The target is a 2'-5' RNA ligase family protein from Pseudonocardia.

Target sequence: MPTADQSTGQADPDWAAFAALDRMKNHWDRPGWRPGRRAYYWYLSFRDQHDVQALAEQCQSAIDAPYFDLVAPRDLHMTIERIAYADEIDISDRLQVAEDVKAALHGFNELRFQIGPLAGSSGALSFSASPRTCLLEMRSRVLTAMHRTGLATASSGTDSFRPHVGISYCNRPVEAHPIIERVRALRALPPVDVCISELTLVTLTRHDRAYSWEVADRVPLAARD

Starting binder sequence: SIEILKENPKLRWRFSLELRQWYRDNGLSSPDQDYDAKDESEAKVGSEEAEEVERLYMAVDAL

Modelled complex:
């Protein structure tokens, strides 16, 4: 029975990529993201998505290890795009970006998709999200608005955006195979349906081995009838 | 040059947007993304060019 949420012609590219890893690496080794630095991001927030939080806590407990730094329930998010580091723009620039994106998303419908199953990357464990079409469409409008020109055309070349929700960050080089087997066991957990009614502009702060973020602006999405 | 970008944060911001667009135009993920799954077999740029762009990206990102 085919699933309607597979639009790429591959059954599960997130899992295929994660399951092929030899090792995971230290996520925090990111030279531009030094501790104390702040950035503005477009996020989807899961602070009001208790079913997603519960699934994350279940998975985090099942793969508890000293080489994972856990994402707290209030910090669960999906990154849509970085706007800028806070040291690159002033508040008038940020306000203009927010106004441009609000205009670009006027009337854009609330997002409905599933979170899960669990997968990951070389630096993190994360949930996949499906279907991706609404997320890609919204992101295309956001990117176009941020470039202020036709230079940022939608679907120029192959889009590599892979929507995901990180739950654990790897903090050192470790062999991936035992982790992949533990994640494989969790992939039978049922995905969680979500309805997201706003895009969130956040101020993200990098700490030593954590991120924290606070809402700076919101872009409402349209309710479905 | 890097020195002009260091002294001009708004120009640096705009240049970083163009660098991120370069990755999208070439079917690649920028270095700051947490997810690195991509189809490298279909990339249209040579490894030397990609390494040069990555060095530039990381230098600009660190300013």
């Amino acid at each position: 029975m085919p699933t309607a949420d597979q639009s790429t012609g591959q059954a599960d590219p997130d899992w295929a990529a994660f399951a092929a890893l030899d090792r995971m690496k230290n996520h925090w080794d990111r030279p531009g993201w030094r501790p104390g630095r702040r950035a503005y991001y477009w996020y989807l927030s899961f602070r009001d998505q208790h079913d997603v939080q519960a699934l994350a806590e279940q998975c985090q407990s099942a793969i508890d290890a000293p080489y994972f730094d856990l994402v707290a329930p209030r910090d669960l998010h999906m990154t849509i795009e970085r706007i800028a580091y806070a040291d690159e723009i002033d508040i008038s620039d940020r306000l203009q970006v927010a106004e441009d994106v609000k205009a670009a998303l006027h009337g854009f419908n609330e997002l409905r998709f599933q979170i899960g199953p669990l997968a990951g990357s070389s630096g993190a464990l994360s949930f996949s999200a499906s279907p991706r079409t609404c997320l890609l469409e919204m992101r295309s409008r956001v990117l176009t608005a941020m470039h202020r020109t036709g230079l940022a055309t939608a679907s120029s070349g192959t889009d590599s955006f892979r929507p995901h929700v990180g739950i654990s960050y790897c903090n050192r080089p470790v062999e991936a195979h035992p982790i992949i087997e533990r994640v494989r066991a969790l992939r039978a957990l049922p995905p969680v349906d979500v309805c997201i009614s706003e895009l969130t502009l956040v101020t993200l702060t990098r700490h030593d081995r954590a991120y924290s973020w606070e809402v700076a602006d919101r872009v409402p999405l349209a309710a479905r009838d | 040059s890097i020195e002009i970008l260091k002294e001009n944060p708004k120009l640096r911001w705009r240049f970083s947007l163009e660098l991120r667009q370069w990755y999208r135009d070439n079917g690649l993920s920028s270095p700051d993304q947490d997810y690195d799954a991509k189809d490298e077999s279909e990339a249209k740029v040579g490894s030397e060019e990609a390494e040069e762009v990555e060095r530039l990206y990381m230098a600009v990102d660190a300013l």

All structures and binding outcomes here are computed predictions, not measurements.

The asparagine 8 to aspartate variant of the binder is predicted to keep about the same affinity. Neither side chain makes steady contact with the target from this loop, so the added charge has no evident partner. The starting design remains the parent sequence.

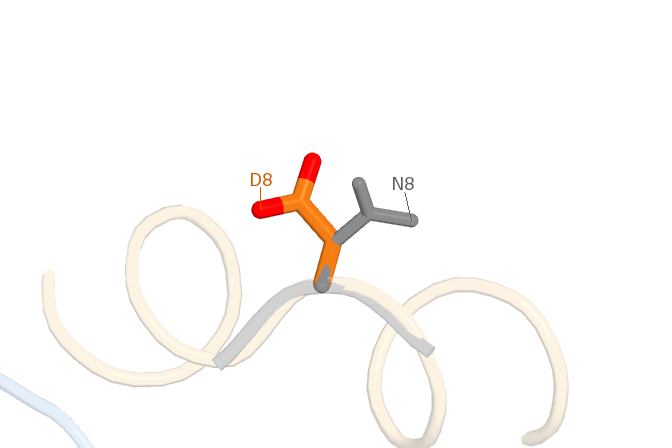
Asparagine 8 to aspartate, with the old side chain gray and the new one orange; target residues, blue in these close-ups, are too distant to appear here. Throughout, dashed lines are the polar contacts of just the one model drawn; the discussion ignores those that don't recur across predictions.

Were the binder to take on glutamate 49 to leucine, the expected result would be essentially no change in binding. This helical position has no steady target contact either way. Elsewhere, binder Gln33 gains a hydrogen bond to target Glu81, without evident benefit. The parent sequence stays.

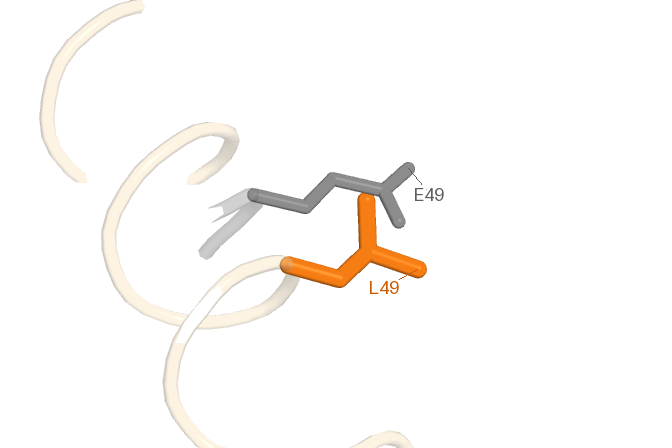
Glutamate 49 to leucine, with no target residue near enough to draw.

Put simply, arginine 14 to isoleucine makes the modelled binder stick far less tightly. Binder Arg14 lies near target Arg148, so removing a like charge might seem helpful, yet the variant has no reliable docking arrangement. The contacts do not explain this, and the mutation is dropped.

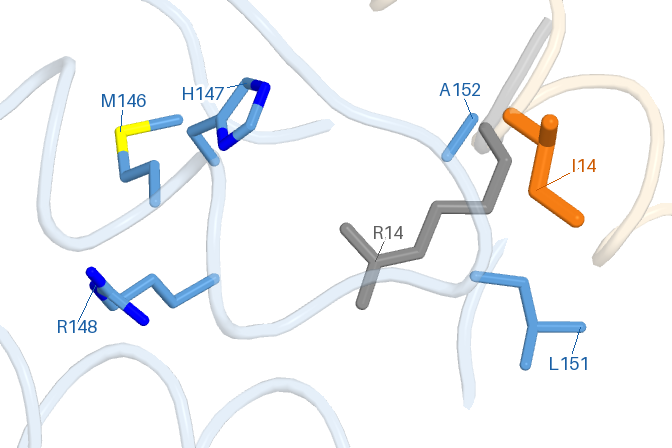
Arginine 14 to isoleucine, beside target Met146, His147 and Arg148.

Compared with the parent sequence, the variant with aspartate 25 to methionine and aspartate 32 to glutamate ranks about equally for predicted binding. Binder Met25 rests against target Leu151, where the aspartate only grazed its neighbors. In the binder's loop, Glu32 keeps the salt bridge to target Arg82 and trades a backbone hydrogen bond with Arg30 for a hydrogen bond and packing with Tyr41. Binder Asp36 loses its bond to target Ser122. Gains and losses may cancel, and neither mutation is kept.

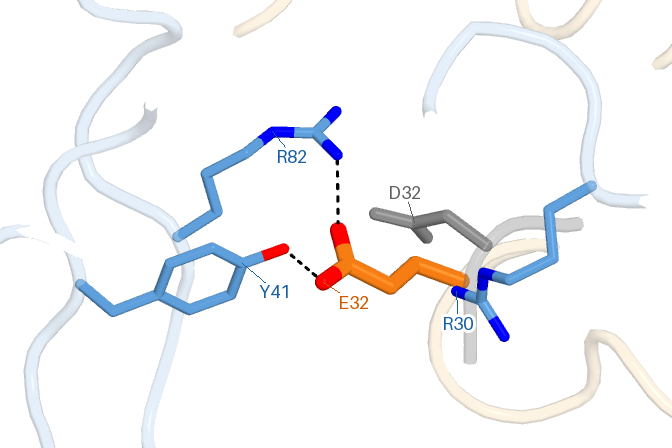
Aspartate 32 to glutamate, with target Arg30, Tyr41 and Arg82.

The variant with leucine 17 to phenylalanine and glutamate 49 to leucine is predicted to gain affinity. On the binder's second helix, Leu17 only brushed target Ile83, Met146 and His147, whereas Phe17 packs against the last two. Binder Leu49 still has no steady contact and was neutral alone, so the larger ring probably supplies the gain by filling space against the target helix. Although binder Arg20 loses a hydrogen bond to the target Ile83 backbone, both mutations enter the parent sequence.

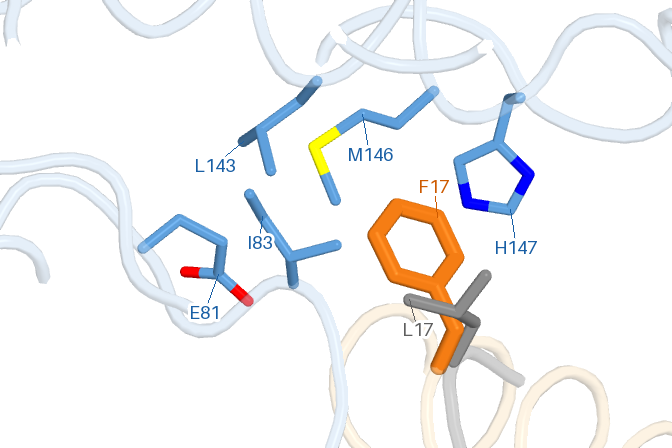
Leucine 17 to phenylalanine, with target Ile83, Leu143, Met146 and His147.

With tyrosine 35 to aspartate, the expected result is a large loss of binding. The binder's loop residue Tyr35 lightly touched target Ser121; Asp35 instead lies against target His164, and the binder shifts. Salt bridges from binder Lys10 to target Asp90 and from binder Arg12 to target Glu88 break. The repositioning seems to cost more than its new contacts return, and the parent sequence stands.

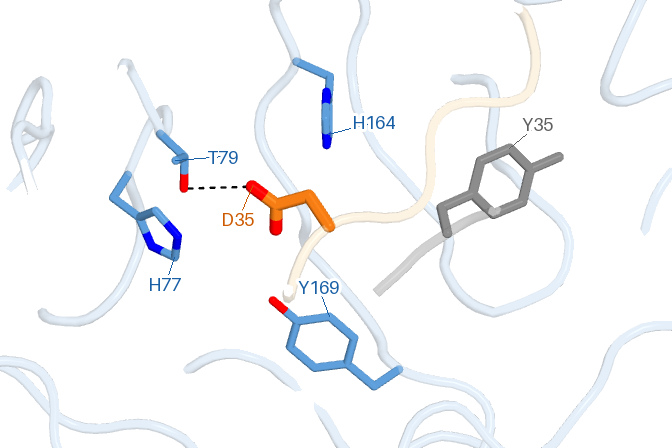
Tyrosine 35 to aspartate, with the old binder laid onto the new pose near target Thr79, His164 and Tyr169.

Together, tyrosine 35 to aspartate and glutamate 52 to alanine make the modelled binder hold on far less tightly. Binder Glu52 had no steady target contact, and the variant yields no dependable complex to inspect. The result resembles that of Asp35 alone, with no rescue from Ala52. Both are discarded.

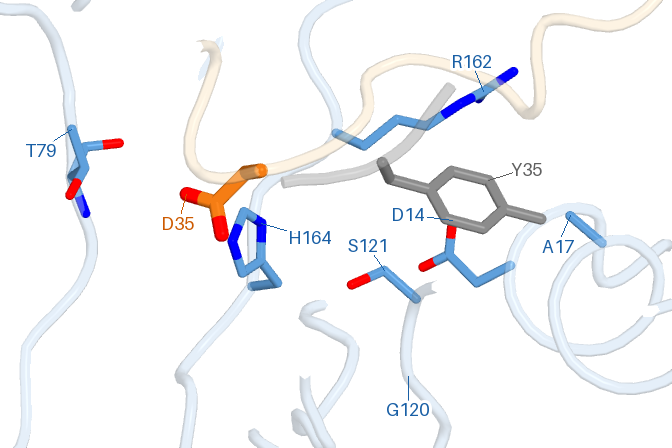
Tyrosine 35 to aspartate, with the variant laid onto the earlier pose near target Ser121, Arg162 and His164.

Against the parent sequence, the variant with proline 9 to arginine and aspartate 25 to asparagine ranks far lower for predicted binding. Binder Pro9 sat against target Glu88 at the start of the second helix, while binder Asp25 grazed target Ser155. The variant cannot be placed with confidence. Losing a rigid proline might disturb the helix, but the two effects cannot be separated, and neither mutation is kept.

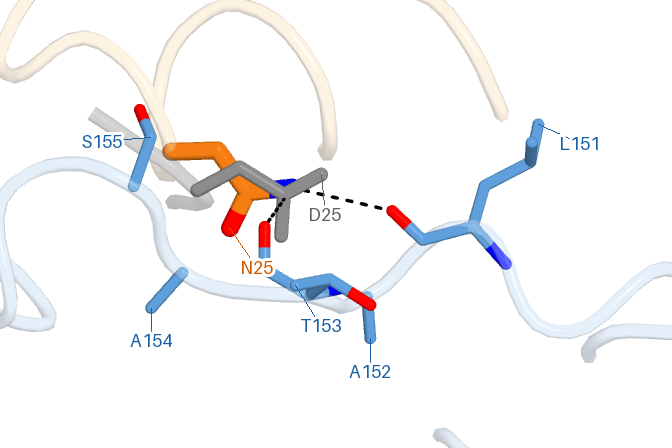
Aspartate 25 to asparagine, beside target Leu151 through Ser155.

The variant with phenylalanine 17 to lysine and aspartate 34 to serine is predicted to lose much of its affinity. Binder Phe17 covered target Met146 and His147, and binder Asp34 made a backbone hydrogen bond to target Ser121. No credible pose emerges. A charge on that largely nonpolar patch is a plausible cause, though the loop mutation may contribute. The parent sequence is unchanged.

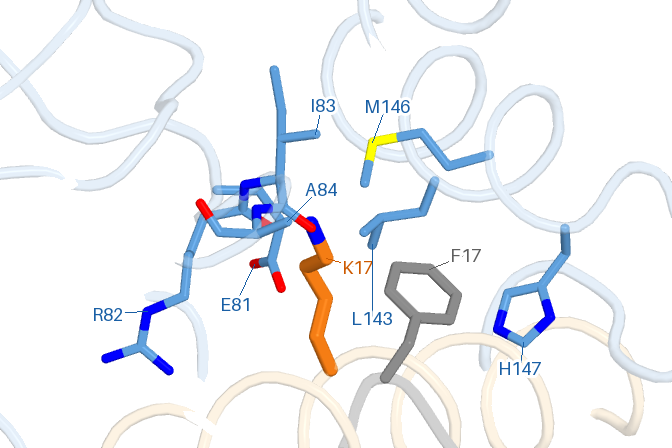
Phenylalanine 17 to lysine, with the variant laid onto the earlier pose near target Leu143, Met146 and His147.

Were the binder to take on serine 29 to alanine, binding would be expected to stay about the same. The loop's backbone hydrogen bond to target Ser160 fades to a light touch, while binder Asp34 and Tyr35 settle against target His164 and Phe161, respectively, perhaps compensating. The mutation is not adopted.

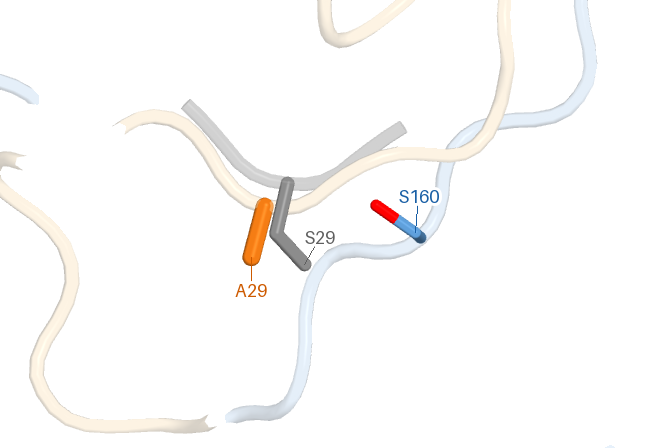
Serine 29 to alanine, beside target Ser160.

In short, glutamate 18 to lysine with methionine 58 to leucine makes the modelled binder stick far less tightly. Binder Glu18 hydrogen-bonded to target His147, and Met58, on the binder's last helix, lay against target Pro31. The variant has no trustworthy pose. Either the charge reversal or the shorter, branched side chain could be responsible, and both are dropped.

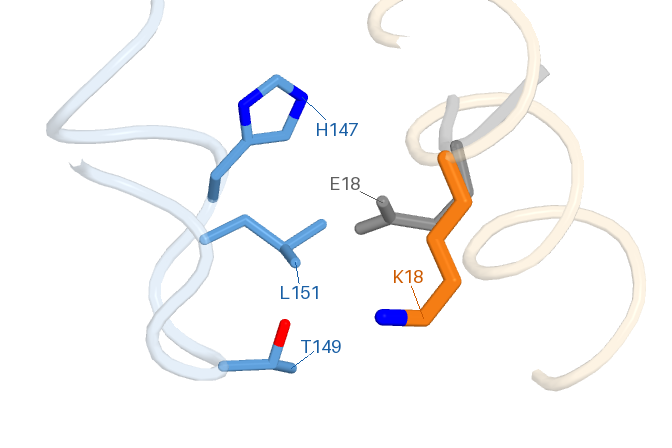
Glutamate 18 to lysine, with target His147, Thr149 and Leu151.

Set beside the parent sequence, the variant with tyrosine 35 to aspartate and serine 41 to alanine ranks higher for predicted binding. Where binder Tyr35 grazed target Ser121, Asp35 now forms a salt bridge with Arg30, hydrogen-bonds to His27 and Ser121, packs against Gly123 and bonds through its backbone to Lys25. A small carboxylate appears well suited to this polar, basic site. Binder Asp32 also gains contacts with target Tyr41 and Arg82.

Yet Asp35 fared badly twice without Ala41, which, like the serine it replaces, makes no steady target contact. Alanine may stabilize the binder's short third helix and so position the loop, but it is never tested alone. The pair joins the parent sequence.

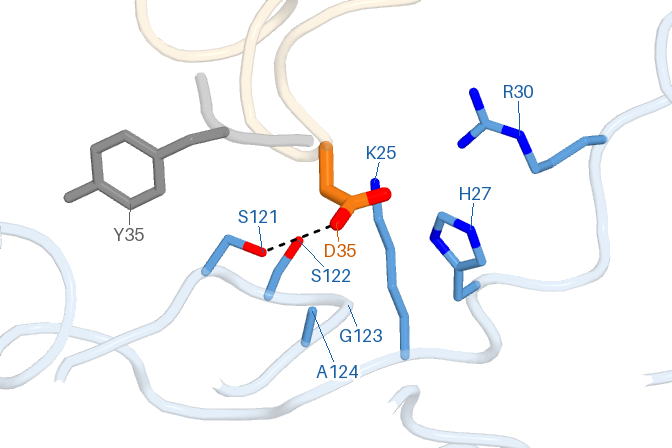
Tyrosine 35 to aspartate, among target Lys25, His27, Arg30, Ser121 and Gly123.

The variant with aspartate 25 to serine and aspartate 61 to asparagine is predicted to lose affinity. Binder Ser25 lacks the hydrogen bond that Asp25 made to target Ser155. On the binder's last helix, Asn61 reduces a salt bridge with target Arg82 to a hydrogen bond and still packs against Tyr85 but no longer bonds to it. Binder Arg24 also loses its salt bridge to target Glu81. Weaker charge pairing is a likely reason, though neither mutation is isolated. The parent sequence stays.

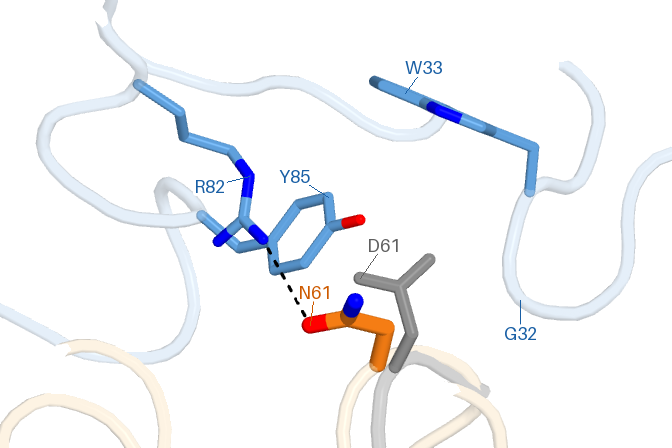
Aspartate 61 to asparagine, with target Trp33, Arg82 and Tyr85.

With glutamate 54 to phenylalanine, the expected result is an improvement in binding. Neither residue steadily touches the target, so the effect is presumably indirect. One helical turn away, binder Met58 regains its packing against target Pro31, while binder Asp25 loses its bond to target Ser155. The contacts explain the gain only partly. Phe54 is carried into the parent sequence.

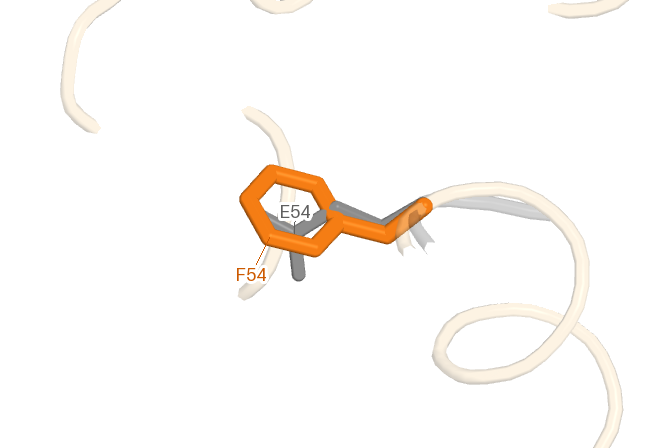
Glutamate 54 to phenylalanine, with no target residue near enough to draw.

Combining arginine 20 to isoleucine with tyrosine 57 to glycine makes the modelled binder stick far less tightly. Binder Arg20 formed a salt bridge with target Glu81 and a hydrogen bond to the Arg82 backbone, while binder Tyr57 only brushed target Arg82. No convincing complex forms. Isoleucine cannot make those polar side-chain bonds, and glycine may weaken the last helix, so either could be at fault. Neither is kept.

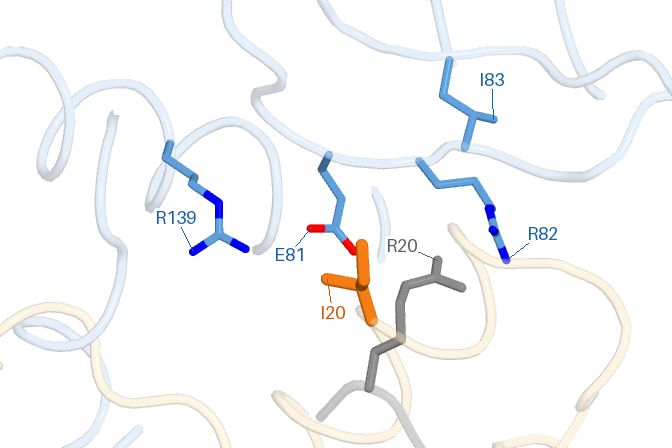
Arginine 20 to isoleucine, with the variant laid onto the earlier pose near target Glu81, Arg82 and Arg139.

Relative to the parent sequence, the variant with phenylalanine 17 to leucine and leucine 63 to histidine ranks far lower for predicted binding. Binder Leu17 still meets target Met146 and His147 but exchanges Leu143 for Ala152, and terminal His63 loses the leucine's faint contact with target Arg34 and Arg37. The binder shifts, breaking salt bridges from its Lys10 and Arg12 to target Asp90 and Asp87, respectively. This fits the earlier preference for Phe17, although His63 may share the blame. Both are dropped.

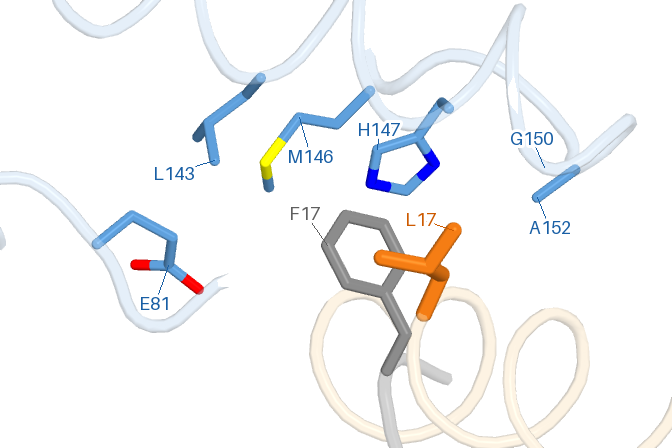
Phenylalanine 17 to leucine, with target Leu143, Met146, His147 and Ala152.

The best design overall carries Phe17, Asp35, Ala41, Leu49 and Phe54. It has a confidently modelled interface and is predicted to bind far better than the starting design.

Final binder sequence: SIEILKENPKLRWRFSFELRQWYRDNGLSSPDQDDDAKDEAEAKVGSELAEEVFRLYMAVDAL

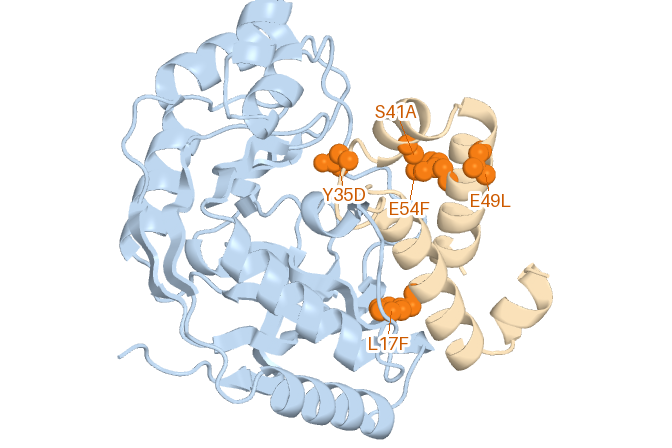
The whole final complex, with the target pale blue, the binder pale orange and the side chains that differ from the start as orange spheres.

For this target, the predictions favor a binder helix with two aromatic anchors. Binder Trp13, never varied here, packs among target Ala84, Ile89 and Val97, and Phe17 covers target Leu143, Met146 and His147. Basic side chains surround them: binder Lys10 pairs with target Asp90 and Asp93, Arg12 with Asp87 and Glu88, and Arg20 and Arg24 with Glu81.

The target's basic sites appear to want carboxylates, with binder Asp32 and Asp61 at target Arg82, and binder Asp35 at target Arg30, the last favored only in the company of Ala41. On the binder's last helix, Met58 rests on target Pro31, and Phe54 helps without steady contact of its own.

The predictions argue against isoleucine at binder position 14 and against Asp35 on its own. On the weaker evidence of paired mutations, they also discourage a smaller or charged side chain at binder position 17, neutralizing Arg20 or Asp61, and replacing Pro9, Glu18 or Met58.